Mutations in a minibinder against a DUF551 domain-containing protein

The starting design was a helical minibinder of 92 residues, set against a mostly loop-built face of a DUF551 domain-containing protein. All structures and outcomes described here came from computation, not from experiment.

Target sequence: MENRWIPVSEKMPEERDSMFAKFKGTSKWKEAMFEKISKDVLVTILFKQSLFVQSAHTVDGKWKNDLLKLGGKVVAWMPLPEPYKEK

Starting binder sequence: SDEFTPKEAEIADKIIEAIIDEAPDTPEAIEKKLDSGAFYKAVKKALKKIEDKAAVRRVAEKLRRQLRAQGDNLTSSEKALLKVVERYLKEN

Co-folded model of the target and the binder:
């Protein structure tokens, strides 16, 4: 697996359907139930002209991270590495 | 494995439908309602008529495993589902 930063302008992370997605288009459907969500990824966030690396994920194509609530913008992402394993 | 048999899939659908019926219209409102117990009450009512309680328990265990495998990356409705199945398994 190549670990490179992917600009958000080129590609967004893959999202899975929620377990509720099978009810899309039925009389039971509420828009709040049909959410797509990505796995956690590393993100580069631009905040007050500085670059920070954190983790985040997307929901329905929108980034979720606490620094974004303060005005940050995700500019790039890449998959999380595998966890460290002791030998 | 975590695959559902056809009977188990029907039970899972009843759980999901009960959560849908109880849910408010926005993800934010769902999040605010997670600790109210209302989702659990709705699901418990929906499951009351199912005679095969062992099948209900197997479904709840499989759903819990699937949801826990996602870590913190759950949708608001999936958070409601996880809270419901965890409480069901604790109390039943």
């Amino acid at each position: 697996m190549e670990n490179r930063w992917i600009p958000v302008s080129e590609k967004m992370p893959e999202e899975r359907d929620s377990m509720f997605a099978k009810f899309k288009g039925t009389s039971k459907w509420k828009e709040a139930m049909f959410e797509k969500i990505s796995k956690d990824v590393l993100v580069t966030i631009l905040f007050k002209q500085s670059l920070f690396v954190q983790s985040a994920h997307t929901v329905d194509g929108k980034w979720k991270n606490d620094l974004l609530k303060l005005g940050g913008k995700v500019v790039a992402w890449m998959p999380l590495p595998e966890p460290y394993k002791e030998k | 494995s975590d695959e559902f048999t056809p009977k188990e899939a029907e039970i899972a659908d009843k759980i999901i439908e009960a959560i849908i019926d109880e849910a408010p219209d926005t993800p934010e409102a769902i999040e605010k309602k997670l600790d109210s117990g209302a989702f659990y009450k709705a699901v418990k009512k929906a499951l009351k008529k199912i005679e095969d309680k062992a099948a209900v328990r197997r479904v709840a265990e499989k759903l819990r495993r699937q949801l826990r495998a996602q870590g913190d990356n759950l949708t608001s409705s999936e958070k409601a589902l996880l809270k419901v199945v965890e409480r069901y398994l604790k109390e039943n």

The binder's first helix lay over the target's Phe20, Phe23 and Met33, flanked by salt bridges from binder Asp13 and Asp21 to target Lys22 and Lys28. Its fourth helix covered target Met19. The following loop and fifth helix reached a more polar area, where binder Gln70 and Glu78 both held target Arg16. Each variant was made from the running best and compared with it.

1. L63F and T75P were made together. In the binder's fourth helix, Leu63 had only grazed target Met19, while Thr75, in the following loop, had rested on target Ser18, Glu35 and Ile37. The variant was predicted to bind better and became the running best. Phe63 now packed against Met19, and Pro75 against target Phe34 and Ile37. A longer hydrophobic reach and a stiffer, less polar loop could each have helped, but their effects were not separated.

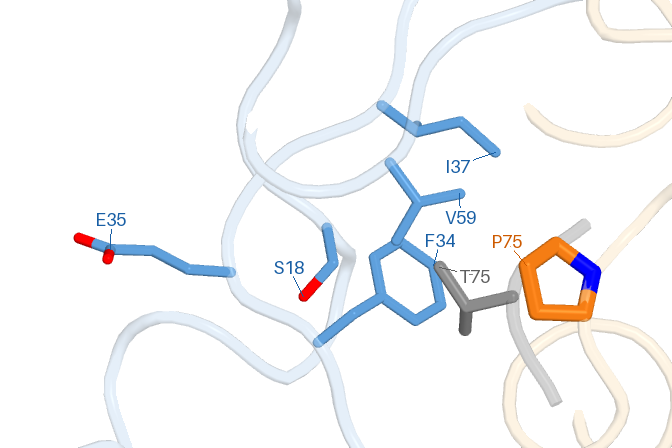
T75P with target Ser18, Phe34, Glu35 and Ile37; in the close-ups the old side chain is gray, the new one orange and the target's residues blue. In every panel, a dashed line is a polar contact in that particular model; the description keeps to bonds found in a majority of the models.

2. I16M replaced a residue of the binder's first helix that lay against target Met19, Phe20 and Phe23. Predicted affinity was essentially unchanged, so isoleucine stayed. Methionine touched the same residues, which suggested that this greasy patch accepted a flexible chain as readily as a branched one.

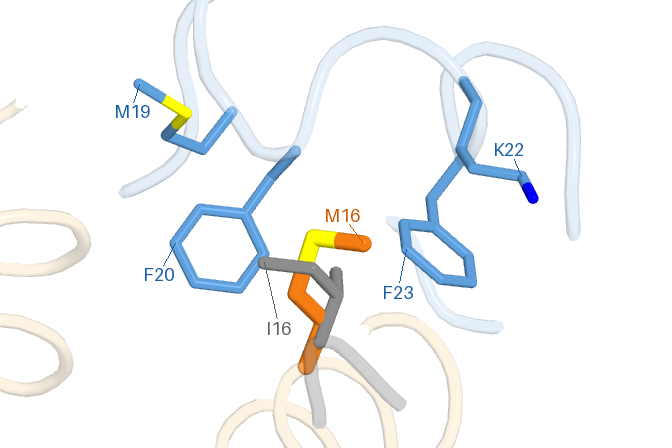
I16M beside target Met19, Phe20 and Phe23.

3. F63Y added a hydroxyl to the binder ring that sat on target Met19. The variant scored level with the running best and was not kept. Tyrosine preserved the packing, and its hydroxyl apparently found no partner on the target.

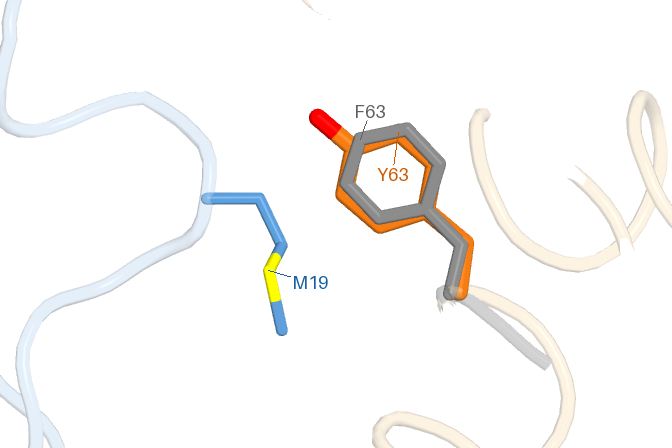
F63Y beside target Met19.

4. D25S and P75Q altered two binder loops. Asp25 had made backbone hydrogen bonds with target Glu31 and Ala32, and Pro75 had leaned on target Phe34 and Ile37. The pair was predicted to bind far more weakly and was discarded. Ser25 hardly reached its former partners, whereas Gln75 kept proline's contacts. The lost backbone pairing or a looser loop at position 75 could have been responsible.

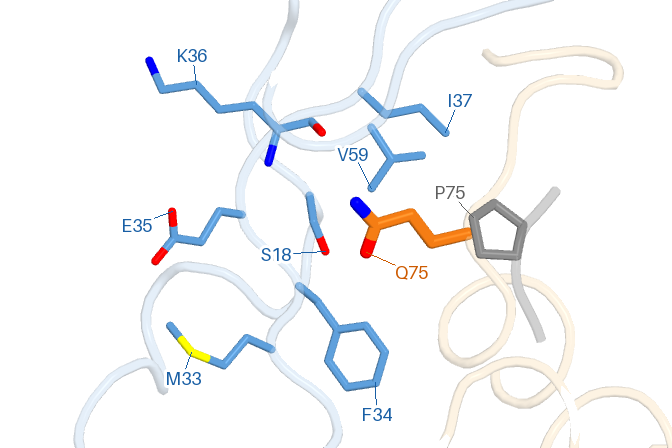
P75Q with target Phe34, Ile37 and neighboring residues.

5. I20Y changed a first-helix residue that packed among target Phe20, Phe23, Lys28 and Met33 and made a backbone hydrogen bond to Lys30. This mutation was expected to reduce affinity sharply, and it was dropped. Tyrosine actually kept those contacts and added hydrogen bonds to the target backbone at Lys28 and Trp29, so the contacts did not explain the result. The ring may have been too bulky for the helix to seat comfortably.

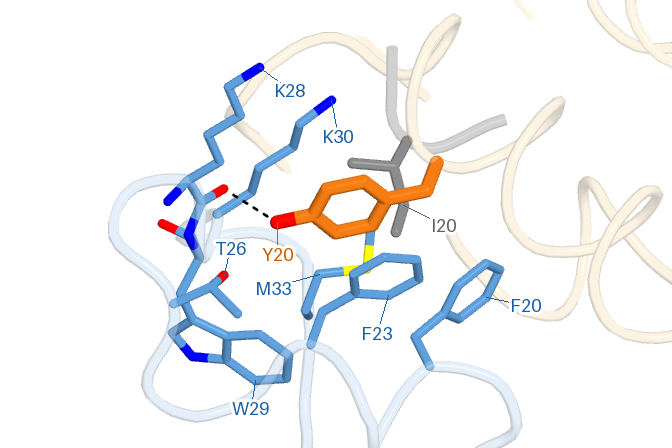
I20Y among target Phe20, Phe23, Lys28, Trp29, Lys30 and Met33.

6. D13A was combined with P27I. Binder Asp13 had formed the salt bridge to target Lys22, and Pro27, in the second helix, had touched target Ala32. The variant scored below the running best and was set aside. Ile27 still met Ala32, but Ala13 scarcely reached Lys22, and binder Asp25 lost its backbone bond to target Glu31. The missing charge pair was a plausible cause, though replacing the proline may also have mattered.

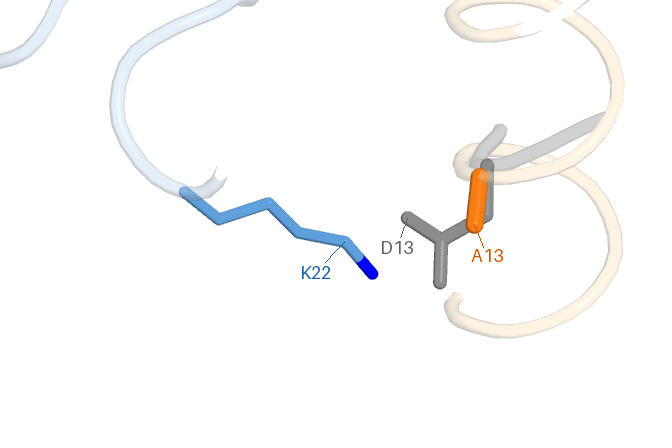
D13A opposite target Lys22.

7. Q70N and E78W changed the binder's two partners of target Arg16. Gln70 had hydrogen-bonded to that arginine and the target's Ser38 backbone, and had touched Ile37. Glu78 had made a salt bridge to the arginine, bonded to the target's Met19 backbone and packed on Met19, Phe20 and Phe34. Together the mutations were computed to be highly unfavorable, and the running best stood. Asn70 retained both hydrogen bonds, while Trp78 packed widely but made neither of glutamate's polar interactions. Nonpolar contact was probably a poor substitute for a counter-charge.

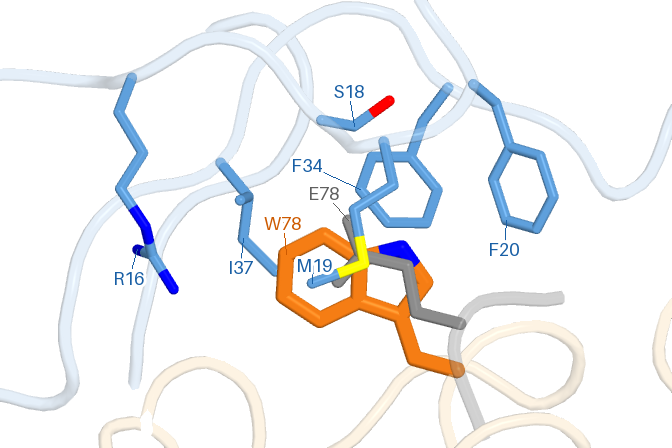
E78W among target Arg16, Ser18, Met19, Phe20, Phe34 and Ile37.

8. L67R placed arginine in the binder's fourth helix, where leucine had covered target Met19. The variant was predicted to bind much worse and was not pursued. Arg67 sat close to target Arg16, and Met19 lost its packing with binder positions 63, 66 and 67. The likely cost was twofold: repulsion between like charges and an uncovered hydrophobic side chain.

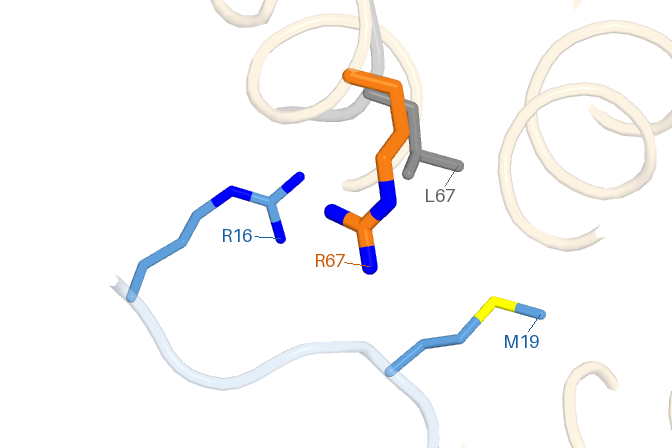
L67R near target Arg16 and Met19.

9. Q70N, on its own, shortened the binder amide that bonded to target Arg16 and the Ser38 backbone and touched Ile37. It was expected to enhance affinity, and this variant became the running best. Asn70 gave up Ile37 but kept both hydrogen bonds and added a backbone bond to target Asp40, as did binder Asp72 and Asn73. The shorter side chain seemed to let the loop settle closer to the target. The result also pointed to E78W as the liability in variant 7.

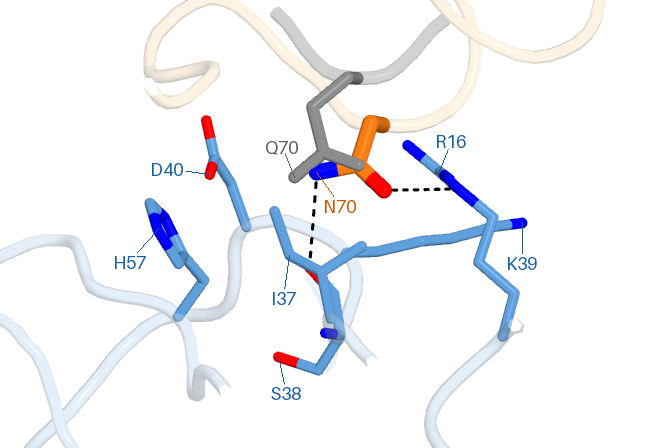
Q70N with target Arg16, Ile37, Ser38 and Asp40.

10. A23G and N70L came next. Ala23, in the loop after the binder's first helix, had bonded through its backbone to target Lys30, and Asn70 had tied together target Arg16, Ser38 and Asp40. The variant scored far below the running best and was rejected. Gly23 kept its bond, but Leu70 merely rested against Arg16, and binder Asp72 let go of Asp40. Leucine resembles asparagine in size but has no side-chain hydrogen-bonding groups, making it the likelier culprit, although glycine's flexibility could have contributed.

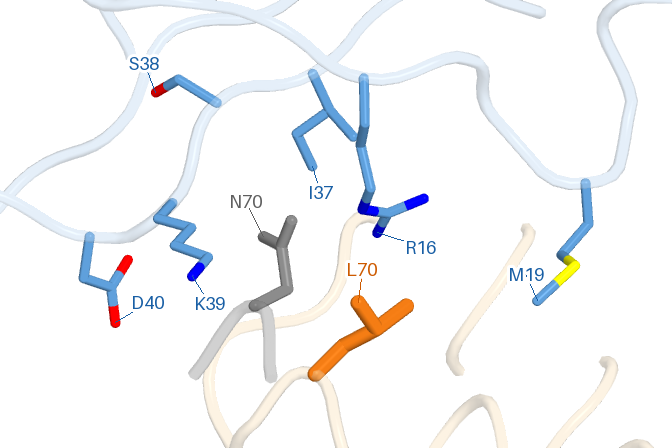
N70L with target Arg16, Ser38 and Asp40.

11. I20T and P75S put hydroxyl groups at two nonpolar binder positions. Ile20 had lain among target Phe20, Phe23, Lys28 and Met33, and Pro75 on target Phe34 and Ile37. Much weaker binding was predicted, so neither mutation was carried forward. Thr20 no longer touched either phenylalanine, and Ser75 exchanged proline's partners for target Glu35. Both sites lost hydrophobic contact, and the penalty could not be assigned to either alone.

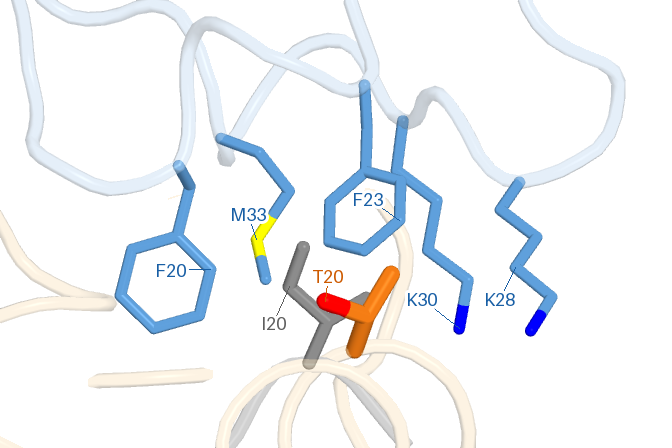
I20T among target Phe20, Phe23, Lys28, Lys30 and Met33.

12. L67K was paired with D72E. Binder Leu67 had packed against target Met19, and loop residue Asp72 had made a backbone hydrogen bond to target Asp40. The combination was expected to reduce affinity greatly and was abandoned. Lys67 left Met19 and brought its positive charge near target Arg16, while Glu72 had no stable contact. The resemblance to L67R suggested the same charge conflict, without clearing D72E.

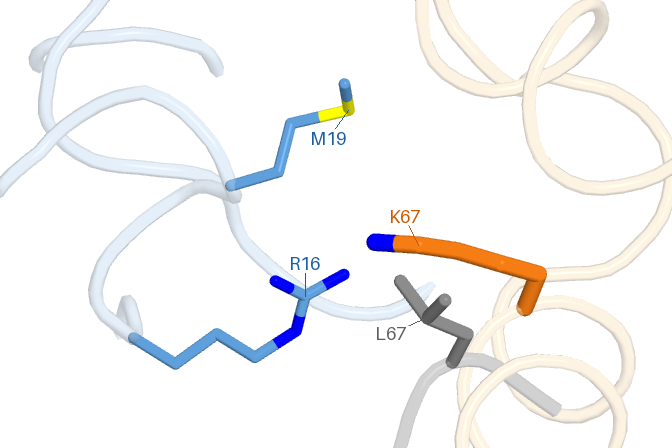
L67K near target Arg16 and Met19.

13. E78R reversed the charge of the fifth-helix glutamate that paired with target Arg16, bonded to the Met19 backbone and touched Phe20 and Phe34. The mutation was computed to be strongly unfavorable, and glutamate was retained. The model could not place Arg78 reliably, so its contacts remained unknown. Trading a salt bridge for a like charge was the probable cause, consistent with the result for tryptophan, which also lacked the carboxylate.

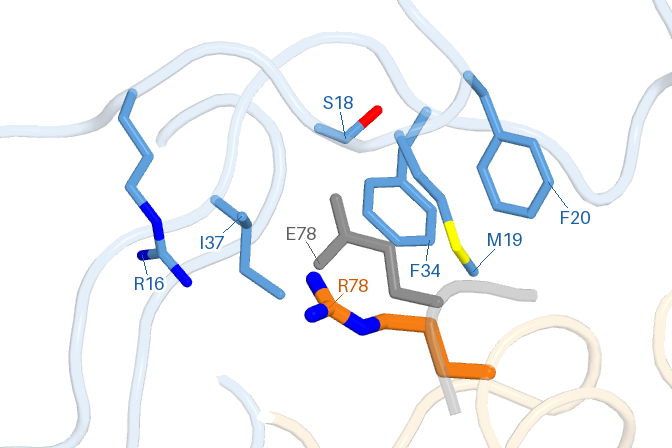
E78R with target Arg16, Met19, Phe20 and Phe34.

14. I16M was tried again, now in the binder carrying Asn70, where Ile16 still packed on target Met19, Phe20 and Phe23. The variant scored about the same as the running best, which was left as it was. Methionine once more reproduced isoleucine's contacts, supporting the view that either hydrophobic shape suited the site.

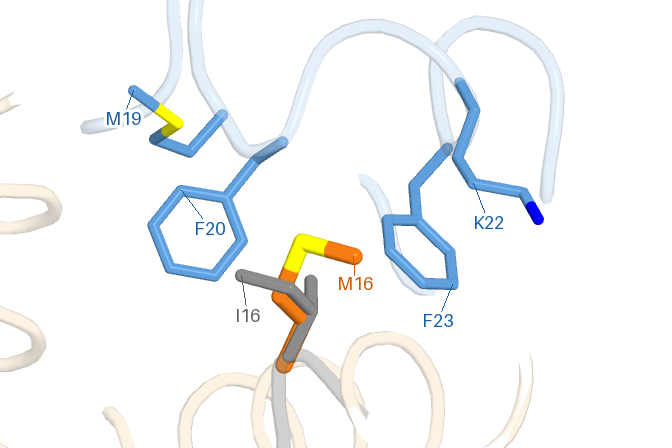
I16M against target Met19, Phe20 and Phe23.

15. D13I substituted a branched hydrocarbon for the binder aspartate that paired with target Lys22. The variant was predicted to bind far more weakly and was not adopted. Ile13 only brushed target Phe23, and at the other end of the interface binder residues 70, 72 and 73 lost their backbone bonds to target Asp40. Taken with variant 6, this suggested that the salt bridge helped hold the whole binder in position.

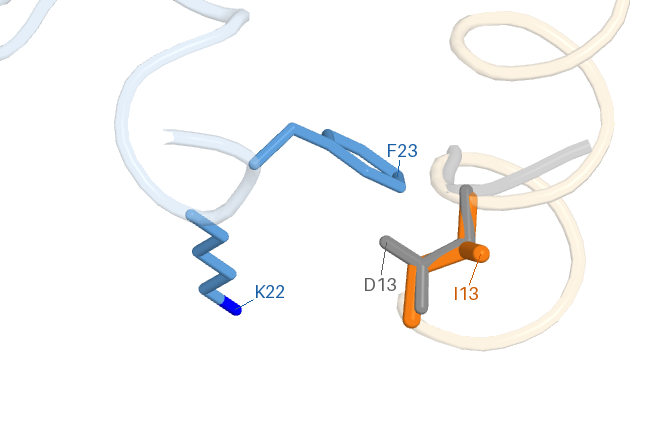
D13I near target Lys22 and Phe23.

16. I20A trimmed the binder side chain that lay among target Phe20, Phe23, Lys28 and Met33. Predicted affinity showed no real change, and isoleucine remained. Ala20 kept both phenylalanines and the backbone bond to target Lys30. Other contacts shifted: binder Asn70 lost its bonds to target Arg16 and Asp40, while binder Asp25 and Pro27 gained packing on target Glu31. These changes may have offset one another. Evidently bulk was not required here, so smaller size alone was unlikely to explain variant 11.

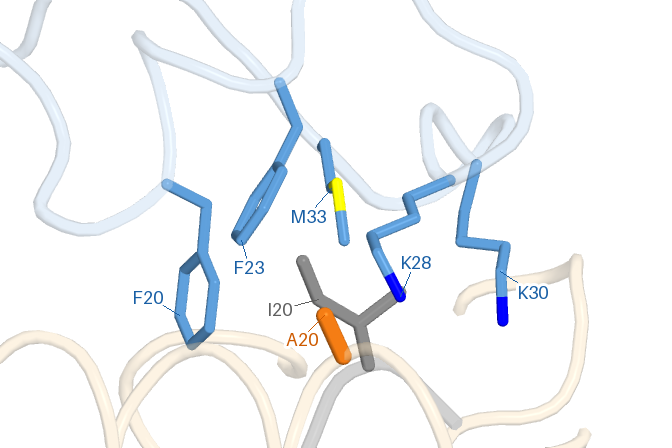
I20A among target Phe20, Phe23, Lys28, Lys30 and Met33.

17. I20L moved the branch point of the same binder residue, which touched target Phe20, Phe23, Lys28 and Met33. The mutation was computed to be neutral and was not taken up. Leucine made all of isoleucine's contacts, including the backbone bond to target Lys30. The site seemed to tolerate small and medium aliphatic groups, though not the larger tyrosine.

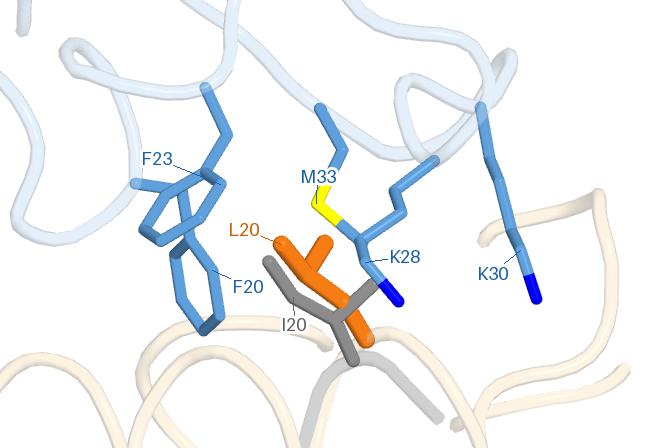
I20L among target Phe20, Phe23, Lys28, Lys30 and Met33.

18. N70R replaced the binder amide that linked target Arg16, Ser38 and Asp40. The variant was predicted to bind far worse, and asparagine stayed. Arg70 pressed against Arg16 without the former hydrogen bonds, and binder Asp72 and Asn73 lost their backbone bonds to Asp40. A long, positive side chain probably both repelled the target's arginine and pushed the loop away.

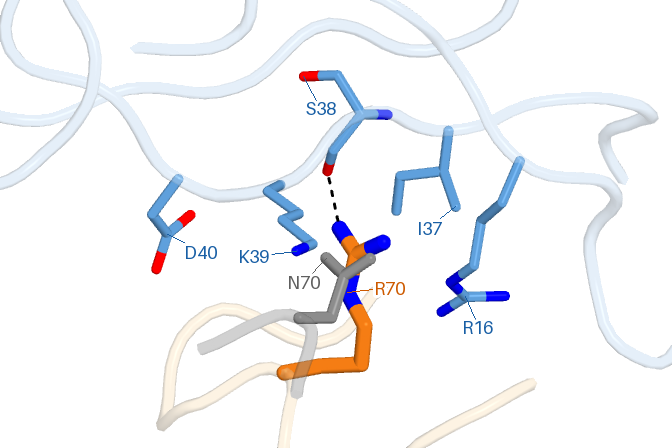
N70R with target Arg16, Ser38 and Asp40.

The best design overall was variant 9, carrying L63F, T75P and Q70N. It was predicted to bind much more tightly than the starting design, and its interface was modelled with confidence.

Final binder sequence: SDEFTPKEAEIADKIIEAIIDEAPDTPEAIEKKLDSGAFYKAVKKALKKIEDKAAVRRVAEKFRRQLRANGDNLPSSEKALLKVVERYLKEN

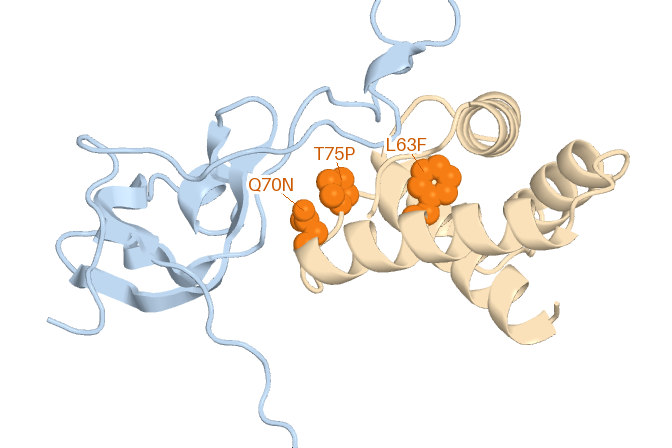
The whole final complex, with the target in pale blue, the binder in pale orange and the side chains that differ from the start as orange spheres.

The predictions favored, above all, a binder that suited the charge and hydrogen bonding of target Arg16. That meant glutamate at binder position 78 and an amide at 70, where asparagine scored above glutamine and the adjoining loop bonded to target Asp40. Every variant with a positive charge at 67, 70 or 78 scored far lower, as did those with a hydrophobic residue at 70 or 78. At the opposite edge, the predictions favored aspartate at binder position 13, facing target Lys22.

Between these polar anchors, target Met19, Phe20 and Phe23 called for nonpolar cover: isoleucine or methionine at binder position 16, leucine at 67, and phenylalanine or tyrosine at 63. Position 20 accepted isoleucine, leucine or alanine, while tyrosine was one to avoid despite its extra contacts. The preferred designs also had Pro75 against target Phe34 and Ile37, and Asp25 paired with the target backbone at Glu31 and Ala32, although the evidence for these two, and for the gain from an aromatic ring at 63, came only from paired mutations.